# Minibinder design against a putative pre-16S rRNA nuclease

The target is a putative pre-16S rRNA nuclease from Cardiobacteriaceae.

Target sequence: MSVKWILGIDVGSKKTGVAVGQTVTGQARPLALICKPISQLQANNFSLFIKEWSVSCIVLGLPQLADKKLHPLEKSIRALANALEKTFSLPVYFADETLSSHEAKQRFGSRKEYDSAAAAVMIEDFIASNGYRI

Starting binder sequence: PFEEYRKQDDYDDMETIIKKFVKKGGNPKVVKKMRKIVKDLKKKDASLAAVTKAQKKLPEIIAAN

The predicted pose of the binder on its target:
């Protein structure tokens, strides 16, 4: 069983949380907060994280609405996913992160850098539910 | 202050990784090896790069054992 490192990206309207996790223990941790709206994000904003951690796949948050309406940022999130796949030649998976912020606060407290903790929770949940796909 | 918070987060992640291995009945000799790696990094106040490298190595050690 080889170690696979996963980059988690939790896109918000003003800030984007970044986390890393690995498939052996399923643990993730917050890594960074990018203070840019999605309209200003480029794939290259993630290059150093991908290189530093030898990331082999990306999990990108895509919250789903209960009535099946599209999230306002869905098109931008999907465009970012395509750009990430093209730039890094890495698979990008979508994960529902609508409840991750609440769980993240419970686990990591309320420090400002913990805004990226939702990305860490998202990775851990994704590995627990979908680890066989990675 | 950023580097100090980052190192603390790195050490916390390594401790969580080790604790999970112990909880699943991991080999005590392997646990001792991993805890020595963390102890040695703290003792020499290792650079962020060295701490990150060790954090990446711990899951590799677990996967090999």
């Amino acid at each position: 069983m080889s170690v696979k490192w996963i980059l988690g990206i939790d896109v918000g309207s003003k800030k984007t949380g970044v986390a890393v996790g690995q498939t052996v223990t399923g643990q993730a941790r917050p890594l960074a907060l990018i203070c840019k709206p999605i309209s200003q994000l480029q794939a290259n904003n993630f290059s150093l994280f991908i290189k530093e951690w030898s990331v082999s796949c990306i999990v990108l948050g895509l919250p789903q609405l209960a009535d099946k309406k599209l999230h306002p940022l869905e098109k931008s999130i999907r465009a970012l996913a395509n750009a990430l796949e093209k730039t890094f030649s890495l698979p990008v998976y979508f994960a529902d992160e609508t409840l991750s912020s609440h769980e993240a606060k419970q686990r990591f407290g309320s420090r400002k850098e913990y805004d990226s903790a939702a990305a860490a929770v998202m990775i851990e949940d994704f590995i627990a539910s979908n680890g066989y796909r990675i | 202050p950023f580097e100090e918070y980052r190192k603390q987060d790195d050490y916390d992640d390594m401790e969580t990784i080790i604790k999970k291995f112990v909880k699943k009945g991991g080999n005590p000799k392997v646990v001792k090896k991993m805890r020595k790696i963390v102890k040695d990094l703290k003792k020499k106040d290792a650079s962020l790069a060295a701490v990150t490298k060790a954090q990446k190595k711990l899951p590799e050690i677990i996967a090999a054992n």

Nothing here has been measured: every structure and every effect on binding is a model's prediction.

## Helix 1 and the target surface around Gln27

The first design makes the substitutions Thr16Arg and Ile17Met in binder helix 1. Thr16 rests against target Gln27, while Ile17 only grazes target Gln22, Thr25 and Gln27. Upon this change, the complex is predicted to form more readily, and the design becomes the parent sequence. Arg16 keeps the Gln27 contact, hydrogen-bonds to that residue through its own backbone, and reaches both the Ala28 backbone and Glu124, where it forms a salt bridge. Met17 settles against Thr25 and makes a backbone hydrogen bond to Gln27. Arginine's length and charge plausibly help, though either substitution could contribute.

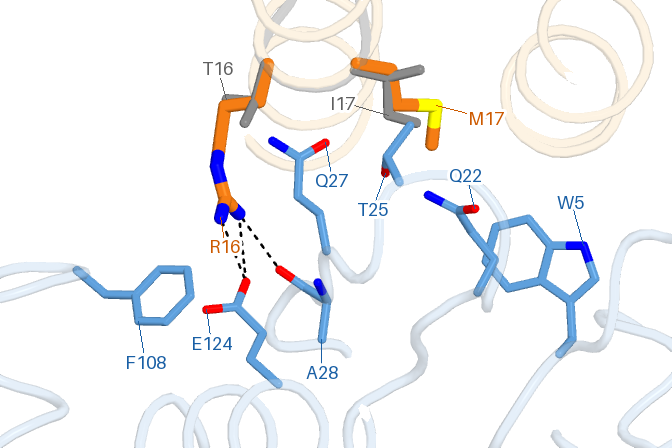
Thr16Arg and Ile17Met, with old side chains gray, new ones orange, and target residues including Thr25, Gln27 and Glu124 blue. Here and below, any dashes link polar atoms that lie close in one sampled model; some don't hold up in repeat predictions, and the text doesn't count them.

Asp9Lys and Arg16Lys replace two salt-bridging residues, which pair with target Arg111 and Glu124 respectively. For this variant, the predicted affinity declines sharply, and the parent sequence stays. Lys9 now takes Glu124 and hydrogen-bonds to Gln27, while Lys16 merely lies against Thr25 and Gln27. Binder helix 3 also loses contacts with target Glu52, Trp53 and Ser54. Reversing the charge at position 9 may pull the binder out of register, and lysine may not reproduce arginine's hydrogen bonding.

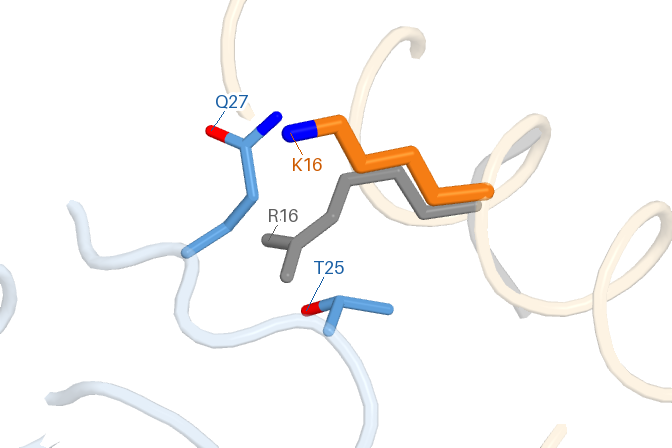
Arg16Lys beside target Thr25 and Gln27, with the old binder laid onto the new pose.

## Helices 1 and 3, from target Trp53 to Glu124

In helix 3, Lys56His is paired with Glu60Leu. Lys56 lies against target Trp5 and Trp53 and hydrogen-bonds to Ser54 and the Glu52 backbone, while Glu60 touches target Val3. Here the pair greatly lowers predicted binding and is dropped. No reliable bound arrangement emerges, so there are no new contacts to read. Histidine may lack the reach to lie along the tryptophans and also meet the polar groups.

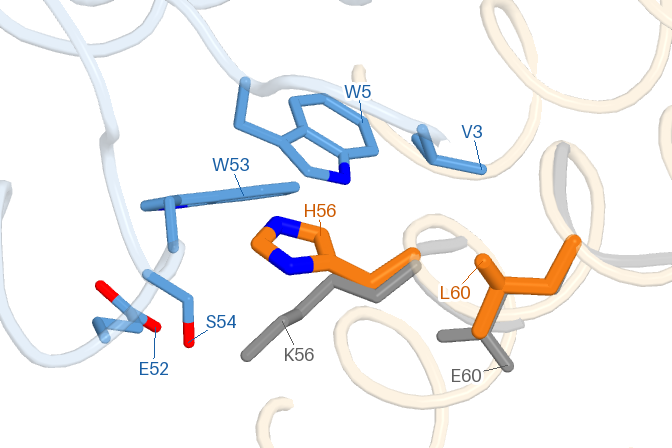
Lys56His and Glu60Leu laid onto the earlier pose, near target Val3, Trp5 and Trp53.

The next design combines Asp10Pro, which removes a salt bridge to target Arg29, with Glu60Trp at the Val3 contact. Upon these substitutions, the modelled complex forms far less readily, and neither is kept. The binder cannot be placed with confidence. Proline both removes the charge and can distort a helix, although tryptophan's bulk could also be responsible.

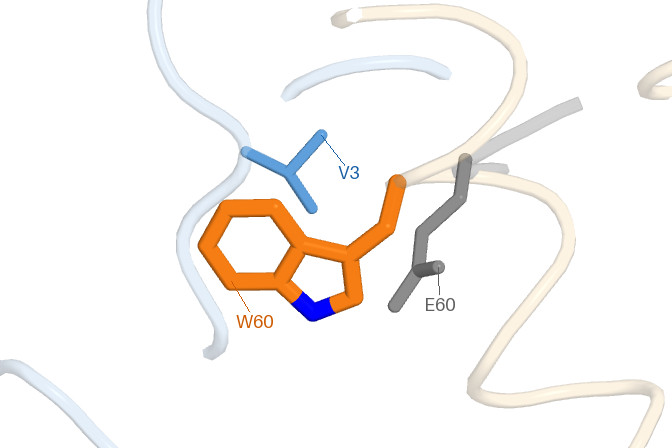
Glu60Trp next to target Val3.

Asp9Ser and Lys56Gln alter the binder's bridge to target Arg111 and its contact with the Trp5 and Trp53 patch. For this variant, the computed affinity falls steeply, so the parent sequence stands. Ser9 hydrogen-bonds to target Arg29, while binder Gln55 loses its own bond to that residue. Gln56 retains the tryptophans and the Glu52 backbone but lets go of Ser54. Because much of the packing survives, the lost charges and polar contacts are the likelier cause.

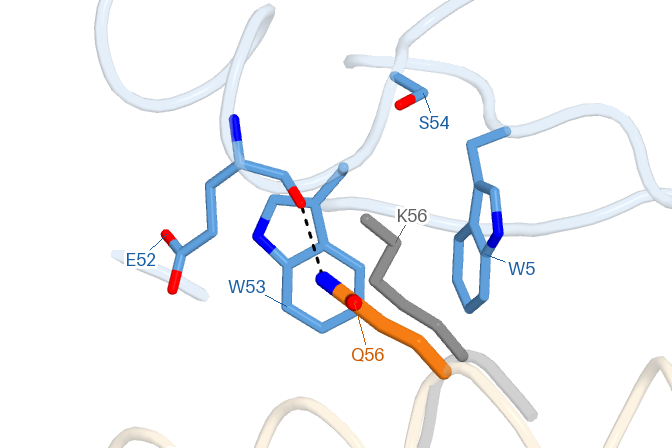
Lys56Gln among target Trp5, Glu52, Trp53 and Ser54.

Arg16Thr restores the starting residue and comes with Met17Leu. In the parent sequence, Arg16 engages target Gln27, Ala28 and Glu124, and Met17 meets Thr25 and Gln27. Here the two substitutions markedly lower predicted binding and are set aside. Leu17 still touches Thr25 and Gln27, but Thr16 contacts only Gln27. Binder Asp9 and Lys20 also disengage from target Arg111 and Thr25 respectively. This suggests that arginine's polar network matters, without isolating it.

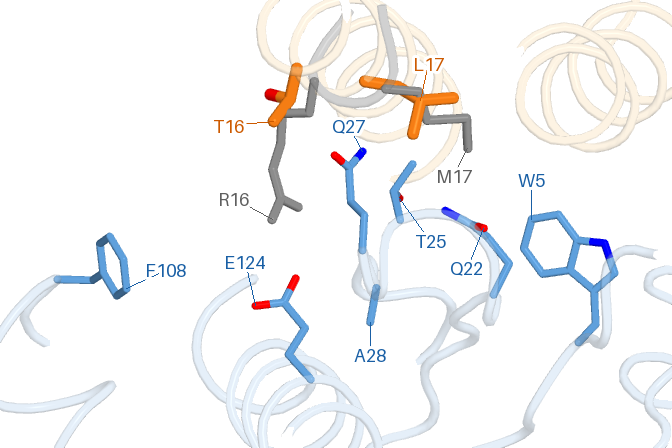
Arg16Thr and Met17Leu near target Thr25, Gln27, Ala28 and Glu124.

## The end of helix 3 and the N-terminal loop

Lys20Gln changes a residue that leans on target Thr25 and hydrogen-bonds to its backbone, and Ala63Ile enlarges one that touches target Val24. Upon this pair, the complex is expected to form about as readily, and the parent sequence is retained. Gln20 preserves the Thr25 contacts and adds a hydrogen bond to Gln27. Ile63 spreads over target Met1, Ser2, Val3 and Val24, and the binder's N-terminal loop gains backbone hydrogen bonds with target Leu33 and Cys35. The contacts do not explain why no benefit follows.

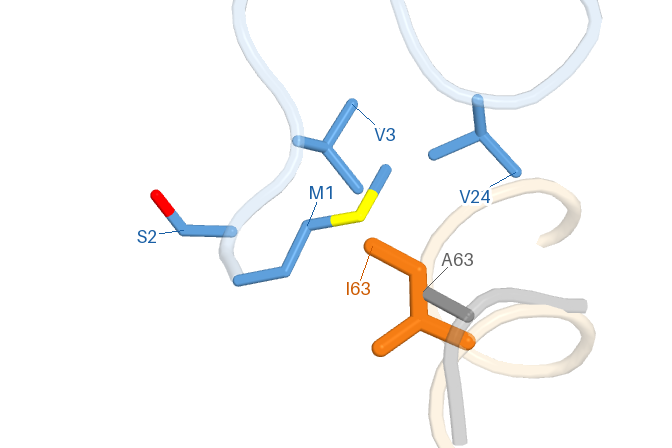
Ala63Ile with target Met1, Ser2, Val3 and Val24.

Tyr5Lys and Ala63Pro act at opposite ends of the binder chain, where Tyr5 sits against target Arg111 and Tyr114 and Ala63 against Val24. For this variant, the predicted affinity declines severely, and it is discarded. The model settles on no dependable binding mode. A lysine near Arg111 could be repelled, and proline could disrupt the last turn of helix 3.

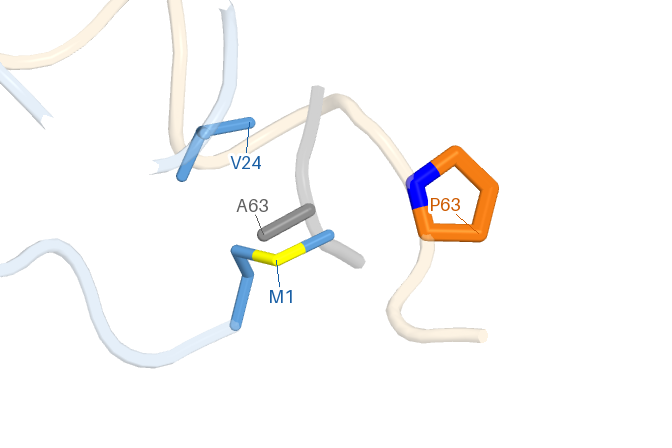
Ala63Pro near target Met1 and Val24.

Tyr5Ile and Lys56Ile put a branched hydrophobic side chain in place of the tyrosine beside target Arg111 and Tyr114 and the lysine on Trp5 and Trp53. Here the substitutions lower modelled binding by a wide margin and are not carried forward. Again the binder's placement is uncertain. Isoleucine cannot make lysine's side-chain hydrogen bonds, and this, with the histidine and glutamine designs, suggests that position 56 needs both a long aliphatic stem and a charged tip.

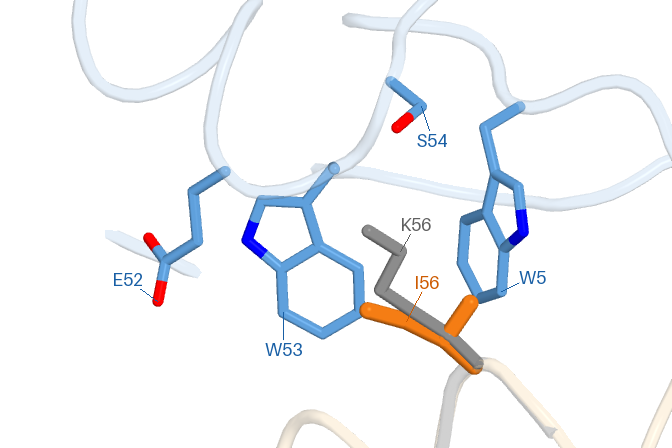
Lys56Ile laid onto the earlier pose, with target Trp5, Glu52, Trp53 and Ser54.

## Around target Arg29

Arg6Gln and Asp9Glu are tried together. Binder Arg6 bridges to target Glu52 and touches Leu31 but sits near the like-charged Arg29, while Asp9 pairs with target Arg111. Upon these changes, the complex is predicted to form less readily, leaving the parent sequence in place. Gln6 hydrogen-bonds to Arg29 and the Leu31 backbone, and Glu9 rests on Pro30. Both original salt bridges disappear, as does the one between binder Arg16 and target Glu124, which probably outweighs the relief of repulsion.

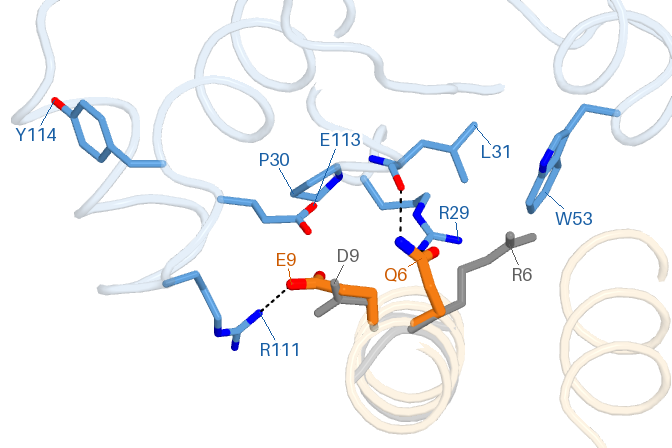
Arg6Gln and Asp9Glu near target Arg29, Pro30, Leu31 and Arg111.

Asp13Tyr and Thr52Ile involve both contacting helices. Binder Asp13 lies against target Arg29, and binder Thr52 against target Glu52 and Trp53. For this variant, the predicted affinity improves, and it becomes the parent sequence. Tyr13 spans target Trp5, Gln27, Ala28 and Arg29 and hydrogen-bonds to the Gln27 backbone, while Ile52 keeps threonine's partners. The pose shifts, bringing binder Tyr5 onto target Leu31 and costing binder Arg6 both its Glu52 bridge and its repulsion with Arg29. The ring probably covers surface that aspartate leaves open, although isoleucine may also suit Trp53 better.

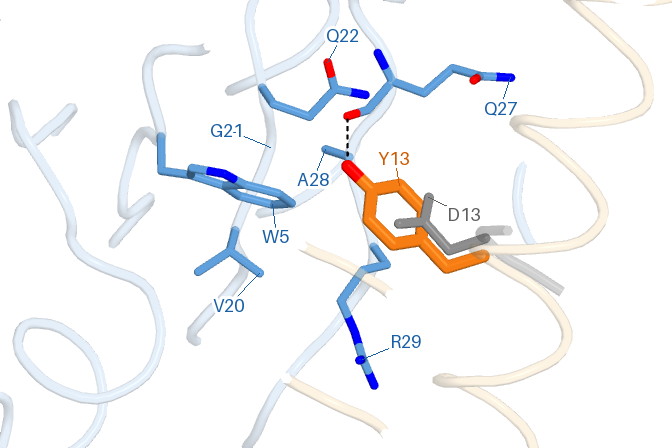
Asp13Tyr with target Trp5, Gln22, Gln27, Ala28 and Arg29.

Phe2Tyr adds a hydroxyl to a loop residue touching target Phe49, and Gln55Ile replaces a helix 3 residue that hydrogen-bonds to target Arg29 and lies on Trp53. Here the pair lowers predicted binding and is not adopted. Tyr2 still meets Phe49, and Ile55 contacts Trp5 and Trp53 but has no polar group for Arg29. That missing hydrogen bond is a plausible cost, even though binder Asp9 gains a salt bridge to Arg29.

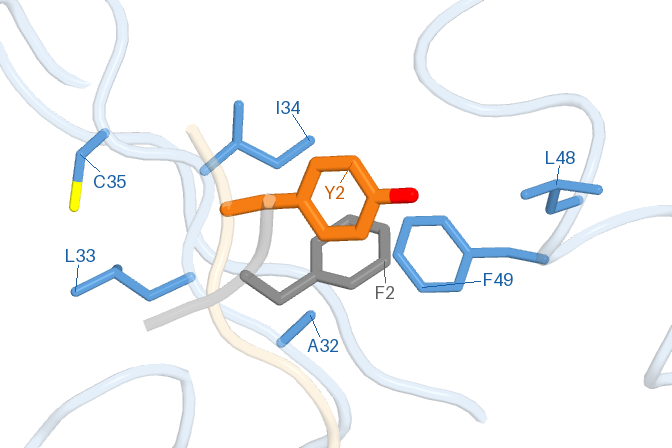
Phe2Tyr near target Leu33, Ile34, Leu48 and Phe49.

## The loop beside target Leu33 and the helical face

Phe2Leu and Glu4Lys both fall in the binder's loop, where Phe2 touches target Phe49 and Glu4 touches Leu33. Upon these substitutions, the modelled complex forms about as readily, and the parent sequence is unchanged. Leu2 maintains the Phe49 contact, and Lys4 makes a backbone hydrogen bond to target Tyr114. The loop appears adaptable, with no strict need for an aromatic ring at position 2.

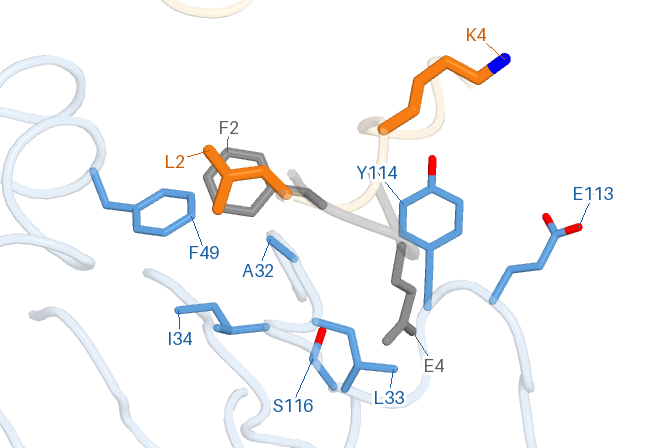
Phe2Leu and Glu4Lys with target Leu33, Phe49, Glu113 and Tyr114.

Arg16Pro removes the side chain that reaches target Ala28 and Glu124, while Ile52Val shortens the one on target Glu52 and Trp53. For this variant, the computed affinity drops heavily, and both substitutions are rejected. Val52 keeps the same neighbors, but Pro16 retains only the backbone hydrogen bond to Gln27. The pose moves, and binder Tyr13 loses target Trp5 and its bond to the Gln27 backbone. Proline is the likelier cause, since it removes the salt bridge and may bend helix 1.

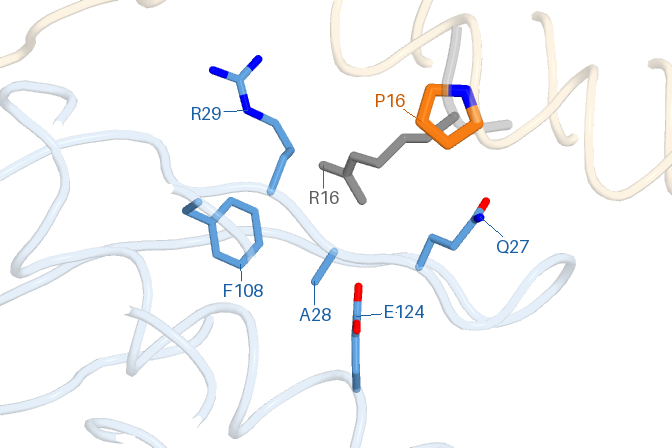
Arg16Pro near target Gln27, Ala28, Arg29 and Glu124.

Glu3Leu and Glu60Tyr replace two acidic residues. Glu3 pairs backbone to backbone with target Leu33 and touches Cys35, and Glu60 rests on target Val3. Here the changes keep predicted binding roughly steady and are not taken up. Leu3 has no lasting target contact, Tyr60 stays on Val3, and binder Tyr13 gains a hydrogen bond to target Gln22. Tolerance of tyrosine hints that the earlier losses with leucine and tryptophan at position 60 owe more to their companion substitutions.

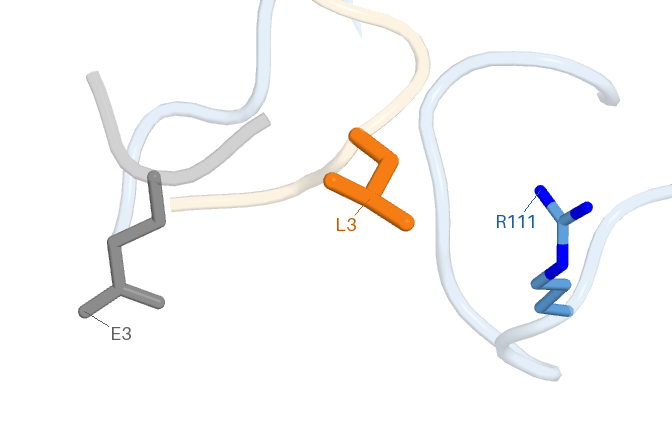
Glu3Leu and target Arg111, with the old binder laid onto the new pose.

Glu4Gln neutralizes the residue on target Leu33, and Asp9Gly removes a side chain that now only brushes target Arg29 and Pro30. Upon this pair, the complex is predicted to form about as readily, so the parent sequence remains. Gln4 skims the target around Leu31 and Phe49, and Gly9 scarcely reaches Arg29 and Tyr114. Asp9 no longer bridges to Arg111 in this parent sequence, which may explain why replacing it is now tolerated.

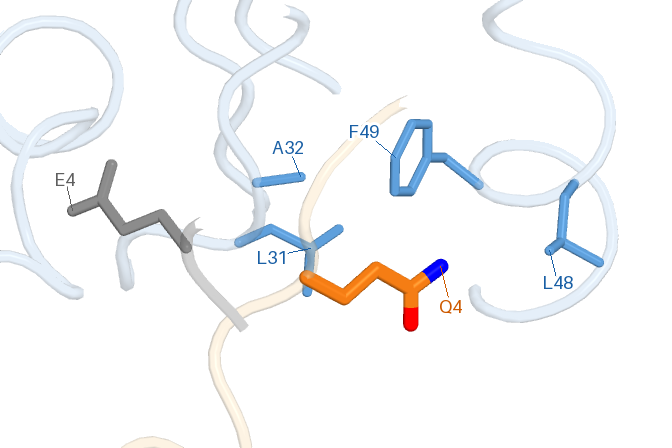
Glu4Gln near target Leu31, Ala32, Leu48 and Phe49, with the old binder laid onto the new pose.

## The target stretch from Gln22 to Ala28

Arg16Tyr and Met17Gln return to helix 1. Arg16 bonds to target Gln27, Ala28 and Glu124, whereas Met17 now makes only glancing contact with Gln22, Thr25 and Gln27. For this variant, the predicted affinity declines, and the parent sequence is kept. Tyr16 holds on to Gln27 and hydrogen-bonds to target Arg107 and Glu124, while Gln17 remains peripheral. Neutral hydrogen bonds seem an incomplete replacement for the salt bridge.

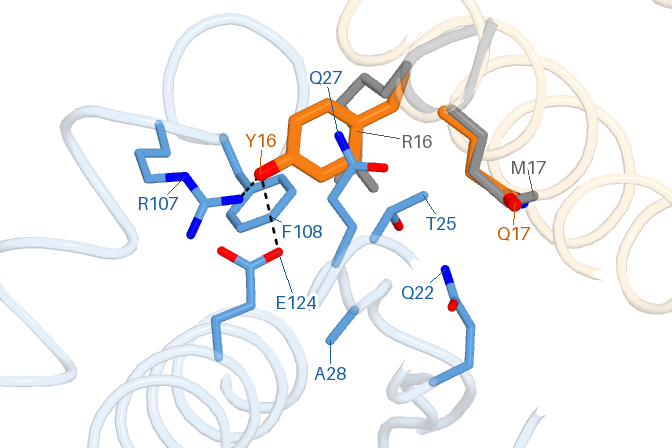
Arg16Tyr and Met17Gln with target Thr25, Gln27, Arg107 and Glu124.

Arg6Gln is paired with Pro59Val. Arg6 now hardly reaches target Arg29, while Pro59 nestles among target Val3, Gln22 and Val24. Here the substitutions lower modelled binding and are left out. Gln6 is just as marginal as the arginine, and Val59 keeps Val3 and Gln22 but trades Val24 for Trp5. Proline's compact ring may fit this spot better, though both designs containing Arg6Gln fare worse, so the lost charge could also matter.

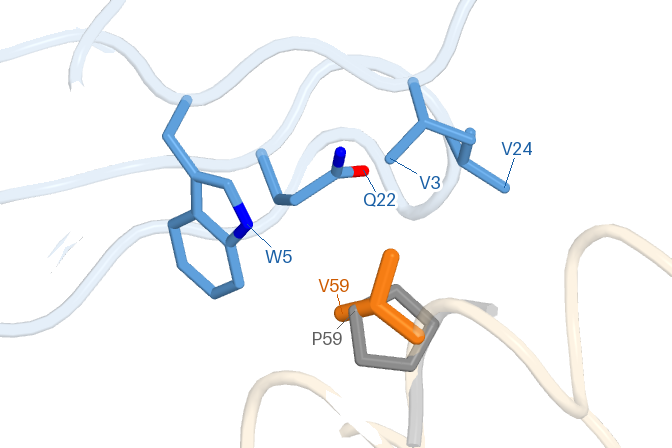
Pro59Val among target Val3, Trp5, Gln22 and Val24.

## The whole interface

The best design carries Asp13Tyr, Thr16Arg, Ile17Met and Thr52Ile. It is predicted to bind far better than the starting binder, and its interface is modelled with confidence.

Final binder sequence: PFEEYRKQDDYDYMERMIKKFVKKGGNPKVVKKMRKIVKDLKKKDASLAAVIKAQKKLPEIIAAN

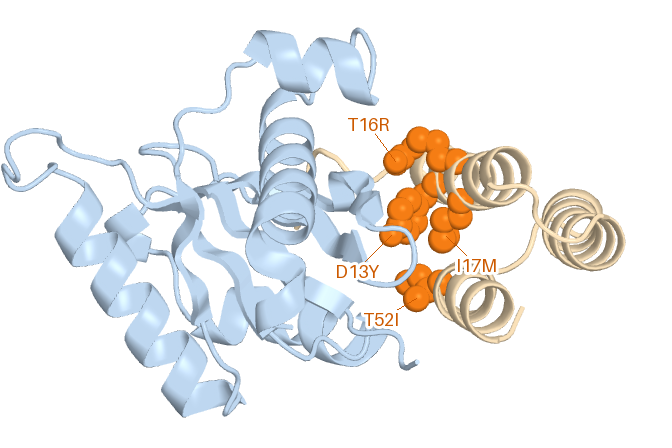
The final complex, with the target pale blue, the binder pale orange, and side chains that differ from the start as orange spheres.

On binder helix 1, the predictions favor tyrosine at position 13 to cover target Trp5 and Gln27 through Arg29, and arginine at 16 to reach Glu124 and the Ala28 backbone. An acidic residue at 10 supports these by pairing with target Arg29, as does a hydrogen-bond donor at 20 facing Thr25.

On helix 3, they favor lysine at 56 across target Trp5 and Trp53, glutamine at 55 for Arg29, isoleucine at 52 beside Trp53, and a compact proline at 59 against Val3 and Val24. Binder positions 2 to 4, 60 and 63 accept some changes without predicted gain. Every design changes two residues, so each single-position preference is an inference.

The predictions argue against new prolines at binder positions 10, 16 and 63, against replacing Arg16 or Lys56 even with similar residues, and against giving up their polar contacts, or that of Gln55, for hydrophobic packing alone.